Student: What surface does the binder cover on this target, a bacterial thioesterase domain-containing protein?

The target sequence is: MDEKMSKDKFRFKYKTRVRWMECDAQGIAFNGSYLGYLEIAQAEYFRNLGLSIYKIASSGYFDSAVVNTNIDFNAPVRVDDVIELHAKISHIGNTSLQLDVAIYRESSQLQCTLIRAIYVGLDTKTMTKLPIPDPMRQIIETYENTGKVIPTTDFPELHKANKLPNPS

The starting 72-residue minibinder is: GPPIIIILYPYANPGEYDPKDAVGEITIKKKDGHLNINFDFIRFEKVKSMEQHRRLEIEAFEKADKAVKQIQ

Tutor: It covers an exposed strand and the helix and loops nearby. The binder's third strand pairs with that strand through backbone hydrogen bonds, and its helix lies alongside. All structures and binding outcomes here are computed predictions, not measurements.

Student: The first step mutates binder Asn36 to Asp. This strand residue hydrogen-bonds to target Asn70, Asp72 and the Ile71 backbone. Gain, loss or no change?

Tutor: A predicted loss, so the parent sequence, our best so far, stays. Asp36 keeps only the Asn70 bond and sits near target Asp72, where the like charges probably repel.

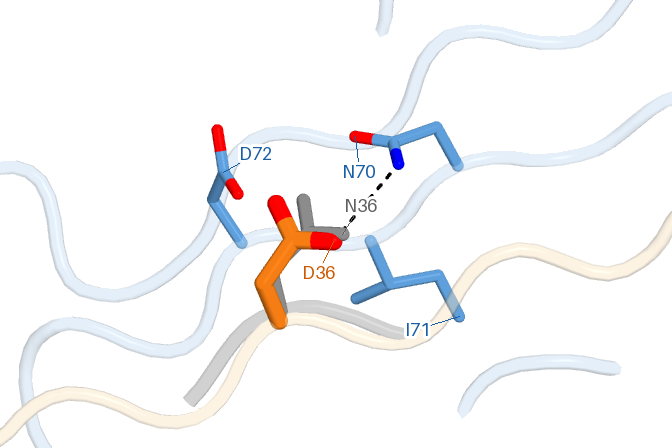
Binder Asn36 to Asp, with the old side chain gray, the new one orange, and target Asn70, Ile71 and Asp72 blue. In every panel, a dashed line is a polar contact in that particular model; a bond that most other predictions lack is treated as absent in the text.

Student: Next are binder Phe44 to Leu and Asp65 to Gly. Loop residue Phe44 touches target Val67, Val120 and Lys129; helical Asp65 touches target Phe30 and hydrogen-bonds to Asn31 and Gly32. Would I regret ordering this?

Tutor: No, predicted binding improves, and both mutations carry forward. Leu44 keeps Val67, Gly65 only grazes Asn31, and binder Asp40 and Phe41 gain contacts with target Asn68 and Val66, respectively. Removing a partly buried charge may help, but this step doesn't separate the mutations.

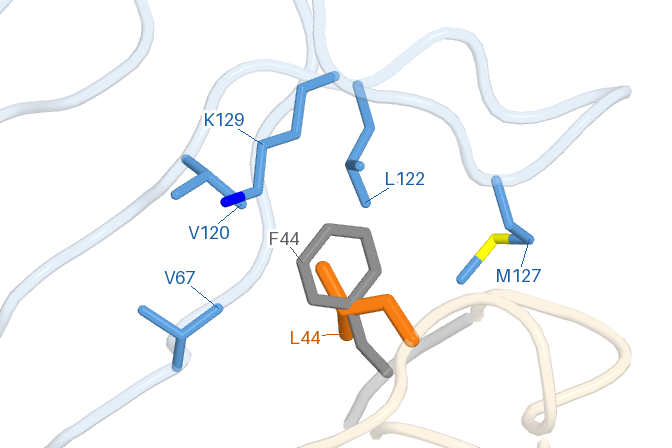
Binder Phe44 to Leu, beside target Val67, Val120 and Lys129.

Student: Now binder Leu35 to Phe and Phe61 to Ile. The strand's Leu35 pairs with target Phe73; the helix's Phe61 rests against target Gly32, Tyr34, Leu35 and Ile71. Would swapping improve our hit?

Tutor: No, it's a predicted setback, and neither is kept. Phe35 preserves the pairing, but Ile61 loses Tyr34 and Ile71, perhaps because it cannot reach as far as a ring.

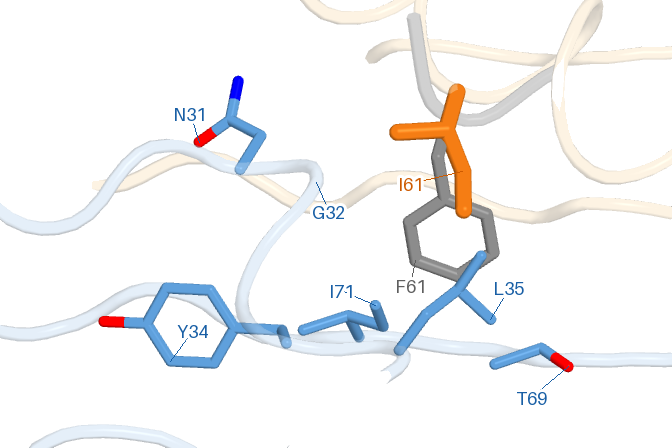
Binder Phe61 to Ile, near target Gly32, Tyr34, Leu35 and Ile71.

Student: Binder Arg43 to Gly changes a loop residue with no lasting target contact. Would it bind any differently?

Tutor: Essentially no differently, as modelled, so the parent sequence stands. Glycine makes no lasting contact either, suggesting this side chain is dispensable.

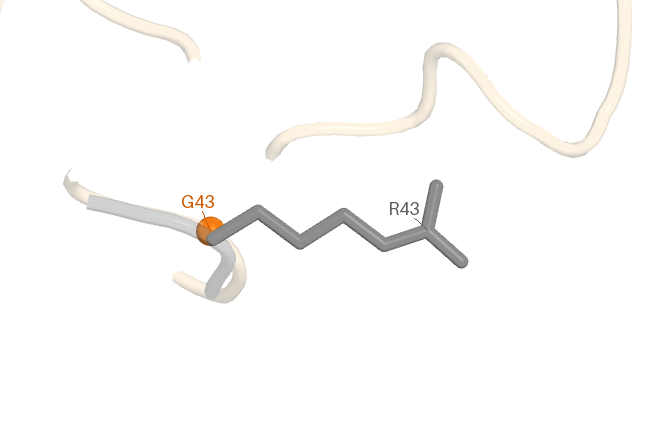
Binder Arg43 to Gly, with no target residue close enough to draw.

Student: Take binder Ile37 to Asp, Phe41 to Leu and Ala64 to Arg. On the strand, Ile37 pairs with target Ile71 and touches Phe73, while Phe41 covers target Val66 and Val67. Helical Ala64 grazes target Asn31. What happens to engagement?

Tutor: It's predicted to be far weaker, and all three are dropped. No reliable bound arrangement emerges. A charge beside target Phe73 is a plausible cause, though it isn't tested alone.

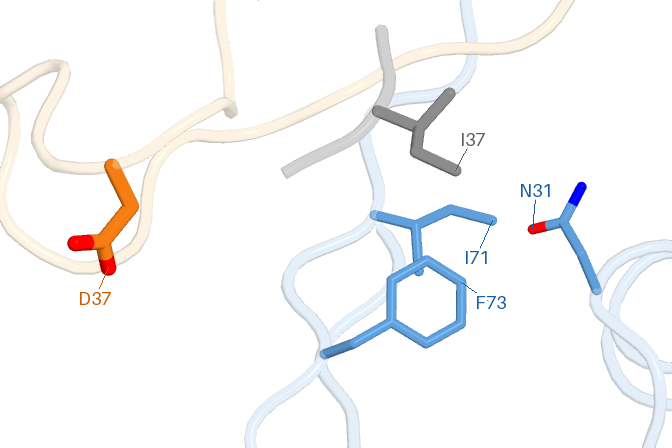
Binder Ile37 to Asp, overlaid on the parent sequence's pose beside target Asn31, Ile71 and Phe73.

Student: Consider binder Asn36 to Ile, Phe41 to Met and Gly65 to Thr. Asn36 bonds to target Asn70, Ile71 and Asp72, Phe41 covers the two valines, and Gly65 skims target Asn31. Does this enhance binding?

Tutor: No, computed binding is about unaltered, so none is kept. Ile36 trades its hydrogen bonds for packing against Asp72, Met41 holds Val67, and Thr65 makes little contact. Those bonds seem replaceable, which supports repulsion as the trouble with Asp36.

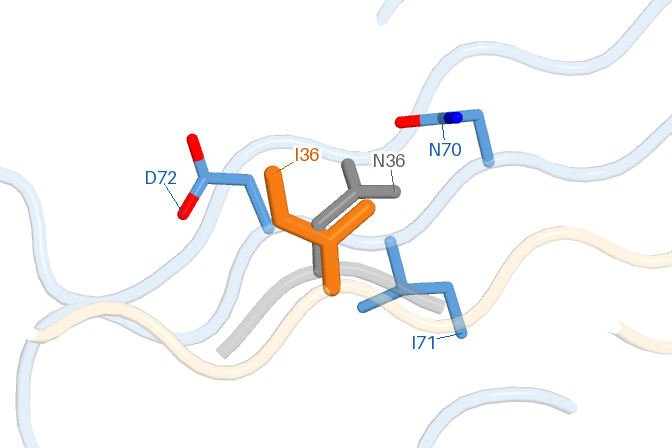
Binder Asn36 to Ile, facing target Asn70, Ile71 and Asp72.

Student: Binder Gly24 to Val alters a second-strand position off the interface. Is that a gain, a loss or neither?

Tutor: A predicted gain, and it joins the parent sequence. Val24 also stays clear of the target. Elsewhere, binder Lys31 forms a salt bridge with target Asp72, though near the like-charged Arg116, and binder Val47 meets target Met127. Valine suits strands better than glycine, so it may steady the fold.

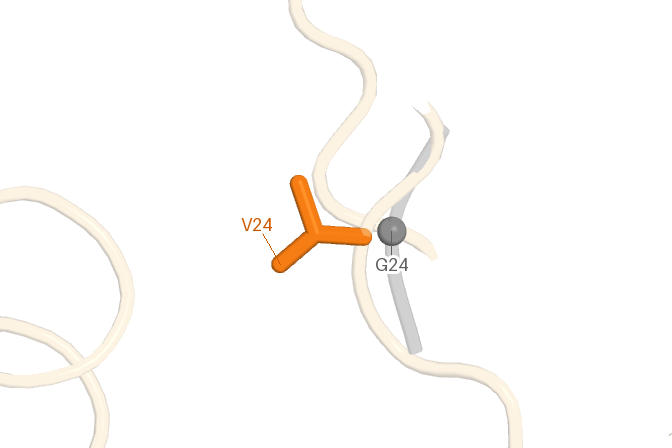
Binder Gly24 to Val, with no target residue in drawing range.

Student: In the binder's loop, Leu44 to Met and Lys48 to Asp? Leu44 touches target Val67, and Lys48 brushes target Met127. Would I regret that order?

Tutor: Not really; expected binding is unchanged, and neither carries forward. Both replacements make much the same contacts, suggesting a tolerant loop.

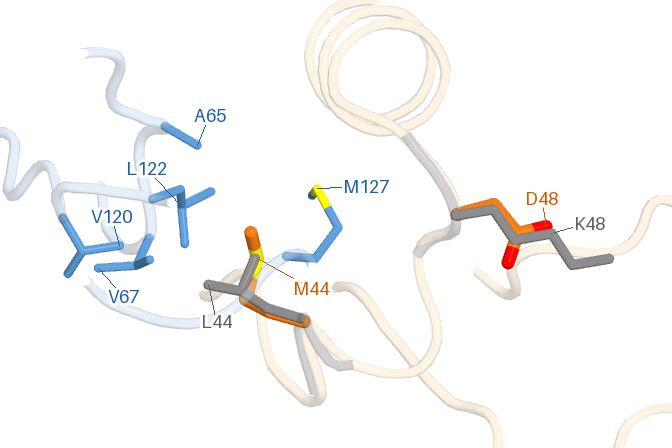
Binder Leu44 to Met and Lys48 to Asp, near target Val67 and Met127.

Student: Then binder Asp32 to Glu, Leu35 to Phe and Glu57 to Asp. Loop residue Asp32 has no stable target partner, Leu35 lies against target Phe73, and helical Glu57 against target Leu35 and Val66. Would this swap improve our hit?

Tutor: No, it's a lateral change in the predictions, so the parent sequence remains. Glu32 stays unengaged, Phe35 keeps Phe73, and Asp57 hardly reaches its neighbors. Tolerance of Phe35 here points toward Ile61 as the earlier problem.

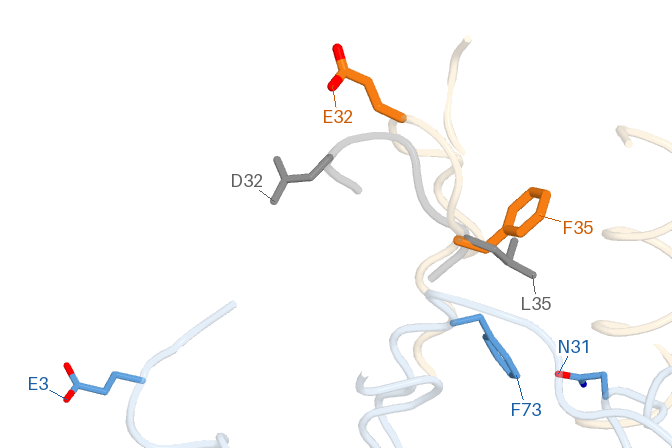
Binder Leu35 to Phe and Asp32 to Glu, with target Glu3, Asn31 and Phe73.

Student: Binder Ile5 to Glu and Pro10 to Val, in the first strand, come with Arg43 to Gly. None of the originals consistently touches the target. What do you predict for engagement?

Tutor: Probably stronger engagement, and all three are kept. They remain off the interface, while binder Ile58 gains target Leu35, binder Lys69 gains target Phe30, and the Lys31 salt bridge disappears. Replacing proline might regularize the strand, but the contacts don't establish a cause.

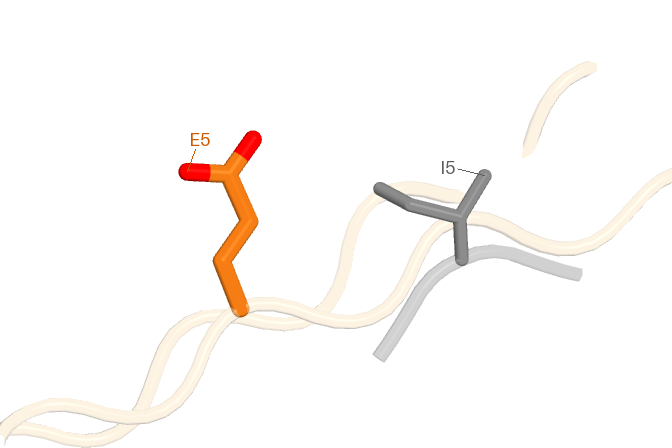
Binder Ile5 to Glu, with the old binder overlaid on the new pose and no target residue nearby.

Student: Binder Phe61 to Tyr changes the ring lying on target Gly32, Leu35 and Ile71. Does it enhance binding?

Tutor: No, predicted binding holds level, and Phe61 stays. Tyrosine touches the same three residues, so the site apparently accommodates its hydroxyl.

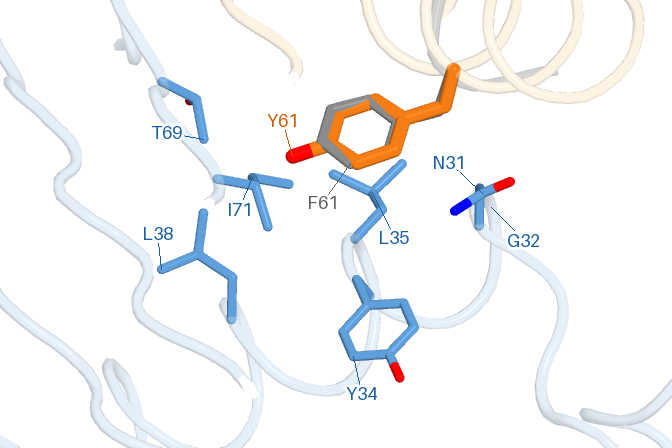
Binder Phe61 to Tyr, against target Gly32, Leu35 and Ile71.

Student: What about binder Val47 to Ala, Arg54 to Phe and Val68 to Ser? Loop residue Val47 brushes target Met127; in the helix, Arg54 lacks a regular target contact and Val68 skims target Asn31. Gain, loss or no change?

Tutor: A large predicted loss, so they are discarded. Ala47 grazes target Val66, the other two hold nothing, and binder Met50, His53 and Glu57 each lose some packing. The helix may be seated differently, though these contacts don't explain so large a drop.

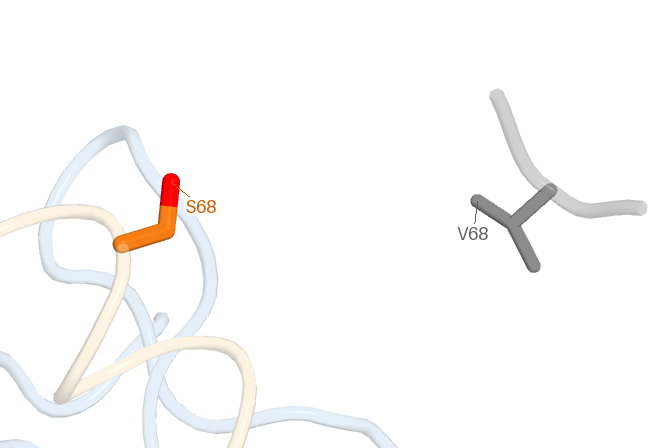
Binder Val68 to Ser, with the old binder overlaid on the new pose and no target residue nearby.

Student: Binder Phe41 to Leu and Glu57 to Ala come next. Phe41 covers target Val66 and Val67, and Glu57 touches target Leu35 and Val66. Is this an order I'd regret?

Tutor: Not really; modelled binding is similar, and neither is adopted. Leu41 keeps Val67, Ala57 scarcely reaches the target, and binder Phe61 adds target Tyr34 and Thr69, possibly compensating. Leu41 therefore looks unlikely to explain the earlier loss alongside Asp37 and Arg64.

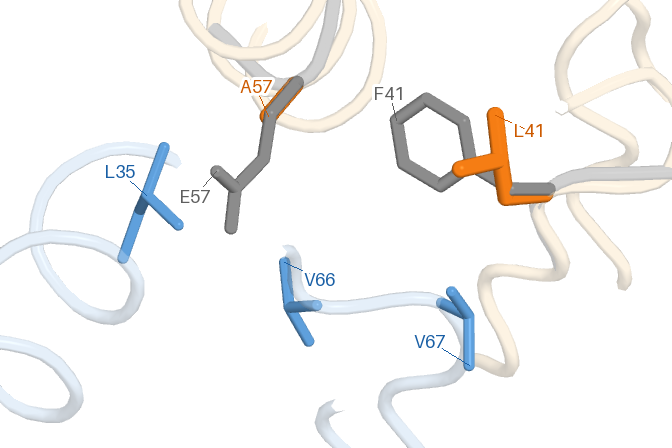
Binder Phe41 to Leu and Glu57 to Ala, by target Leu35, Val66 and Val67.

Student: Binder Phe61 to Glu replaces the ring on target Gly32, Leu35 and Ile71. Would that make a better hit?

Tutor: No, a large predicted setback, so Phe61 remains. The binder finds no dependable placement, probably because burying a carboxylate in this hydrophobic patch is costly.

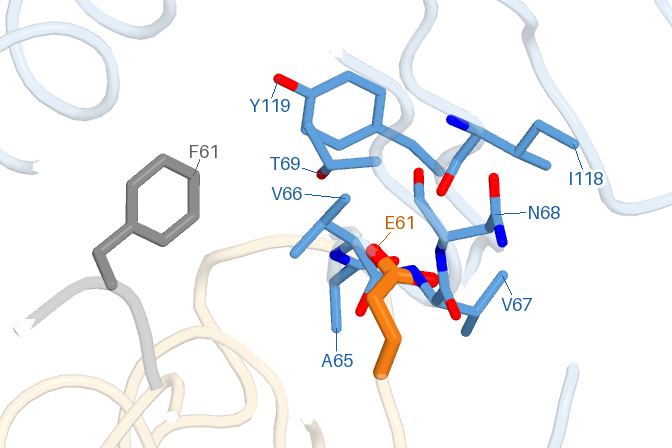
Binder Phe61 to Glu, overlaid on the parent sequence's pose, with target residues including Val66, Val67 and Thr69.

Student: Now binder Phe39 to Leu, Ile58 to Val and Lys69 to Trp. The strand's Phe39 bonds to target Asn68 and Thr69 and leans on the latter; helical Ile58 and Lys69 touch target Leu35 and Phe30, respectively. Would binding differ?

Tutor: Hardly, by prediction, so the parent sequence stands. Leu39 keeps the backbone bonds without the packing, Val58 keeps its contact, and Trp69 leaves Phe30. The preserved strand pairing may be what matters.

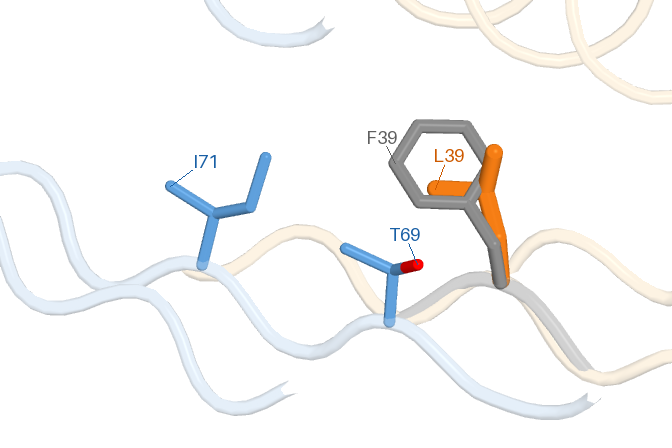
Binder Phe39 to Leu, beside target Thr69 and Ile71.

Student: In the binder's helix, take His53 to Tyr and Glu57 to Phe. His53 touches target Ala65 and Val66, bonding to the latter's backbone; Glu57 touches target Leu35 and Val66. What's the predicted consequence?

Tutor: Probably weaker engagement, and both are left behind. Those contacts survive, but binder Phe41, Met50 and Ile58 each lose some packing. The bulkier rings may crowd their neighbors.

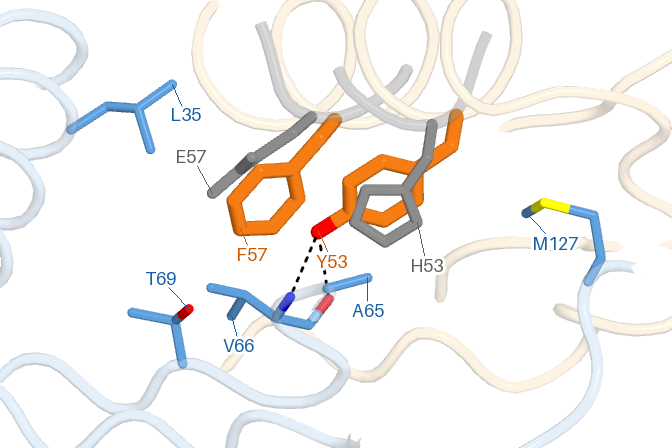
Binder His53 to Tyr and Glu57 to Phe, near target Leu35, Ala65 and Val66.

Student: Consider binder Ile37 to Gly, Asn38 to His and Phe61 to Lys. Ile37 touches target Phe73, Asn38 bonds to target Asn68 and Asn70, and Phe61 covers target Gly32, Leu35 and Ile71. Is binding enhanced?

Tutor: No, predicted binding is reduced, and none is kept. Gly37 loses Phe73, His38 trades the Asn70 bond for packing, and Lys61 loses Ile71. Reduced hydrophobic contact is a likely reason, though no single mutation can be blamed.

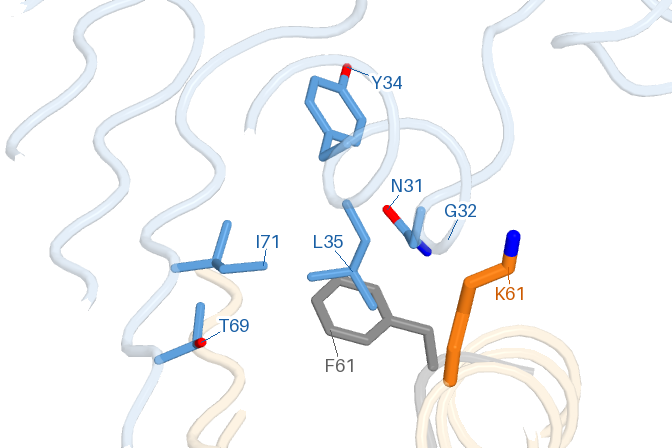
Binder Phe61 to Lys, with target Gly32, Leu35 and Ile71.

Student: Binder Leu44 to Phe restores the original loop residue. Leu44 now only brushes target Val67 and Val120. Gain, loss or neither?

Tutor: No predicted change, so Leu44 stays. Phe44 meets target Ala65, Val67 and Leu122, while packing slips elsewhere. This hints that Asp65 to Gly drove their shared gain, although the surrounding sequence has since changed.

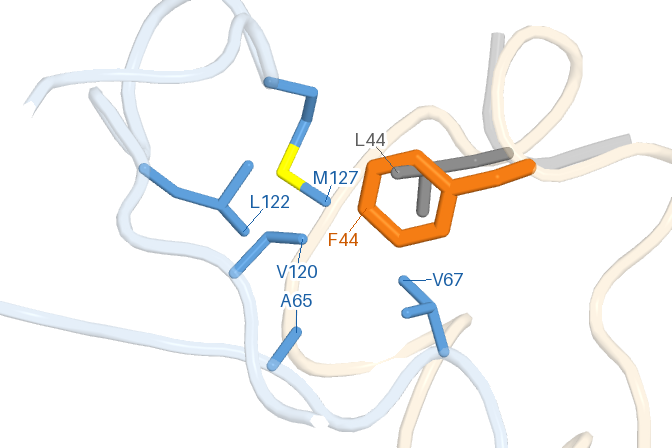
Binder Leu44 to Phe, beside target Ala65, Val67 and Leu122.

Student: Which design comes out best overall?

Tutor: The one carrying binder Ile5 to Glu, Pro10 to Val, Gly24 to Val, Arg43 to Gly, Phe44 to Leu and Asp65 to Gly. It is predicted to bind far better than the start, with a confidently modelled interface.

Its sequence is: GPPIEIILYVYANPGEYDPKDAVVEITIKKKDGHLNINFDFIGLEKVKSMEQHRRLEIEAFEKAGKAVKQIQ

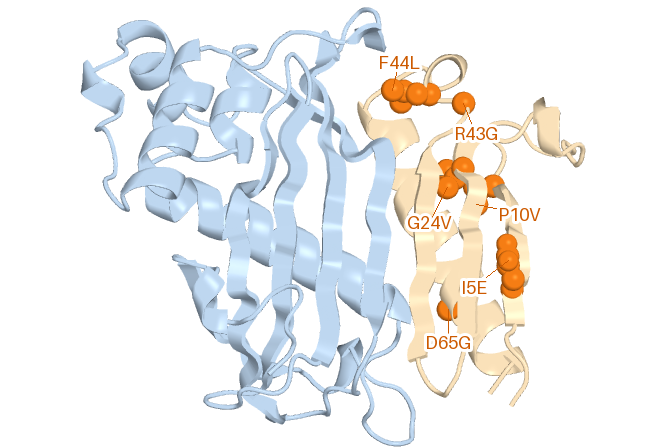
The final complex, with the target pale blue, the binder pale orange and side chains that differ from the start as orange spheres.

Student: So what does this target want from a binder?

Tutor: The predictions favor a strand paired along target Val67 to Phe73, with hydrophobic side chains at binder positions 35, 37, 39 and 41 and uncharged ones, such as asparagine, at 36 and 38. On the binder's helix, they favor Phe or Tyr at 61, reaching target Ile71, with Met50 and His53 over target Ala65 and probably a small neutral residue at binder position 65. Away from the interface, they favor strand-forming valine at 24 and possibly 10.

They argue against acidic residues at binder positions 36 and 61, and probably 37. They also disfavor putting bulkier rings at 53 and 57 together, and combining Ala47, Phe54 and Ser68, even though those three positions hardly touch the target.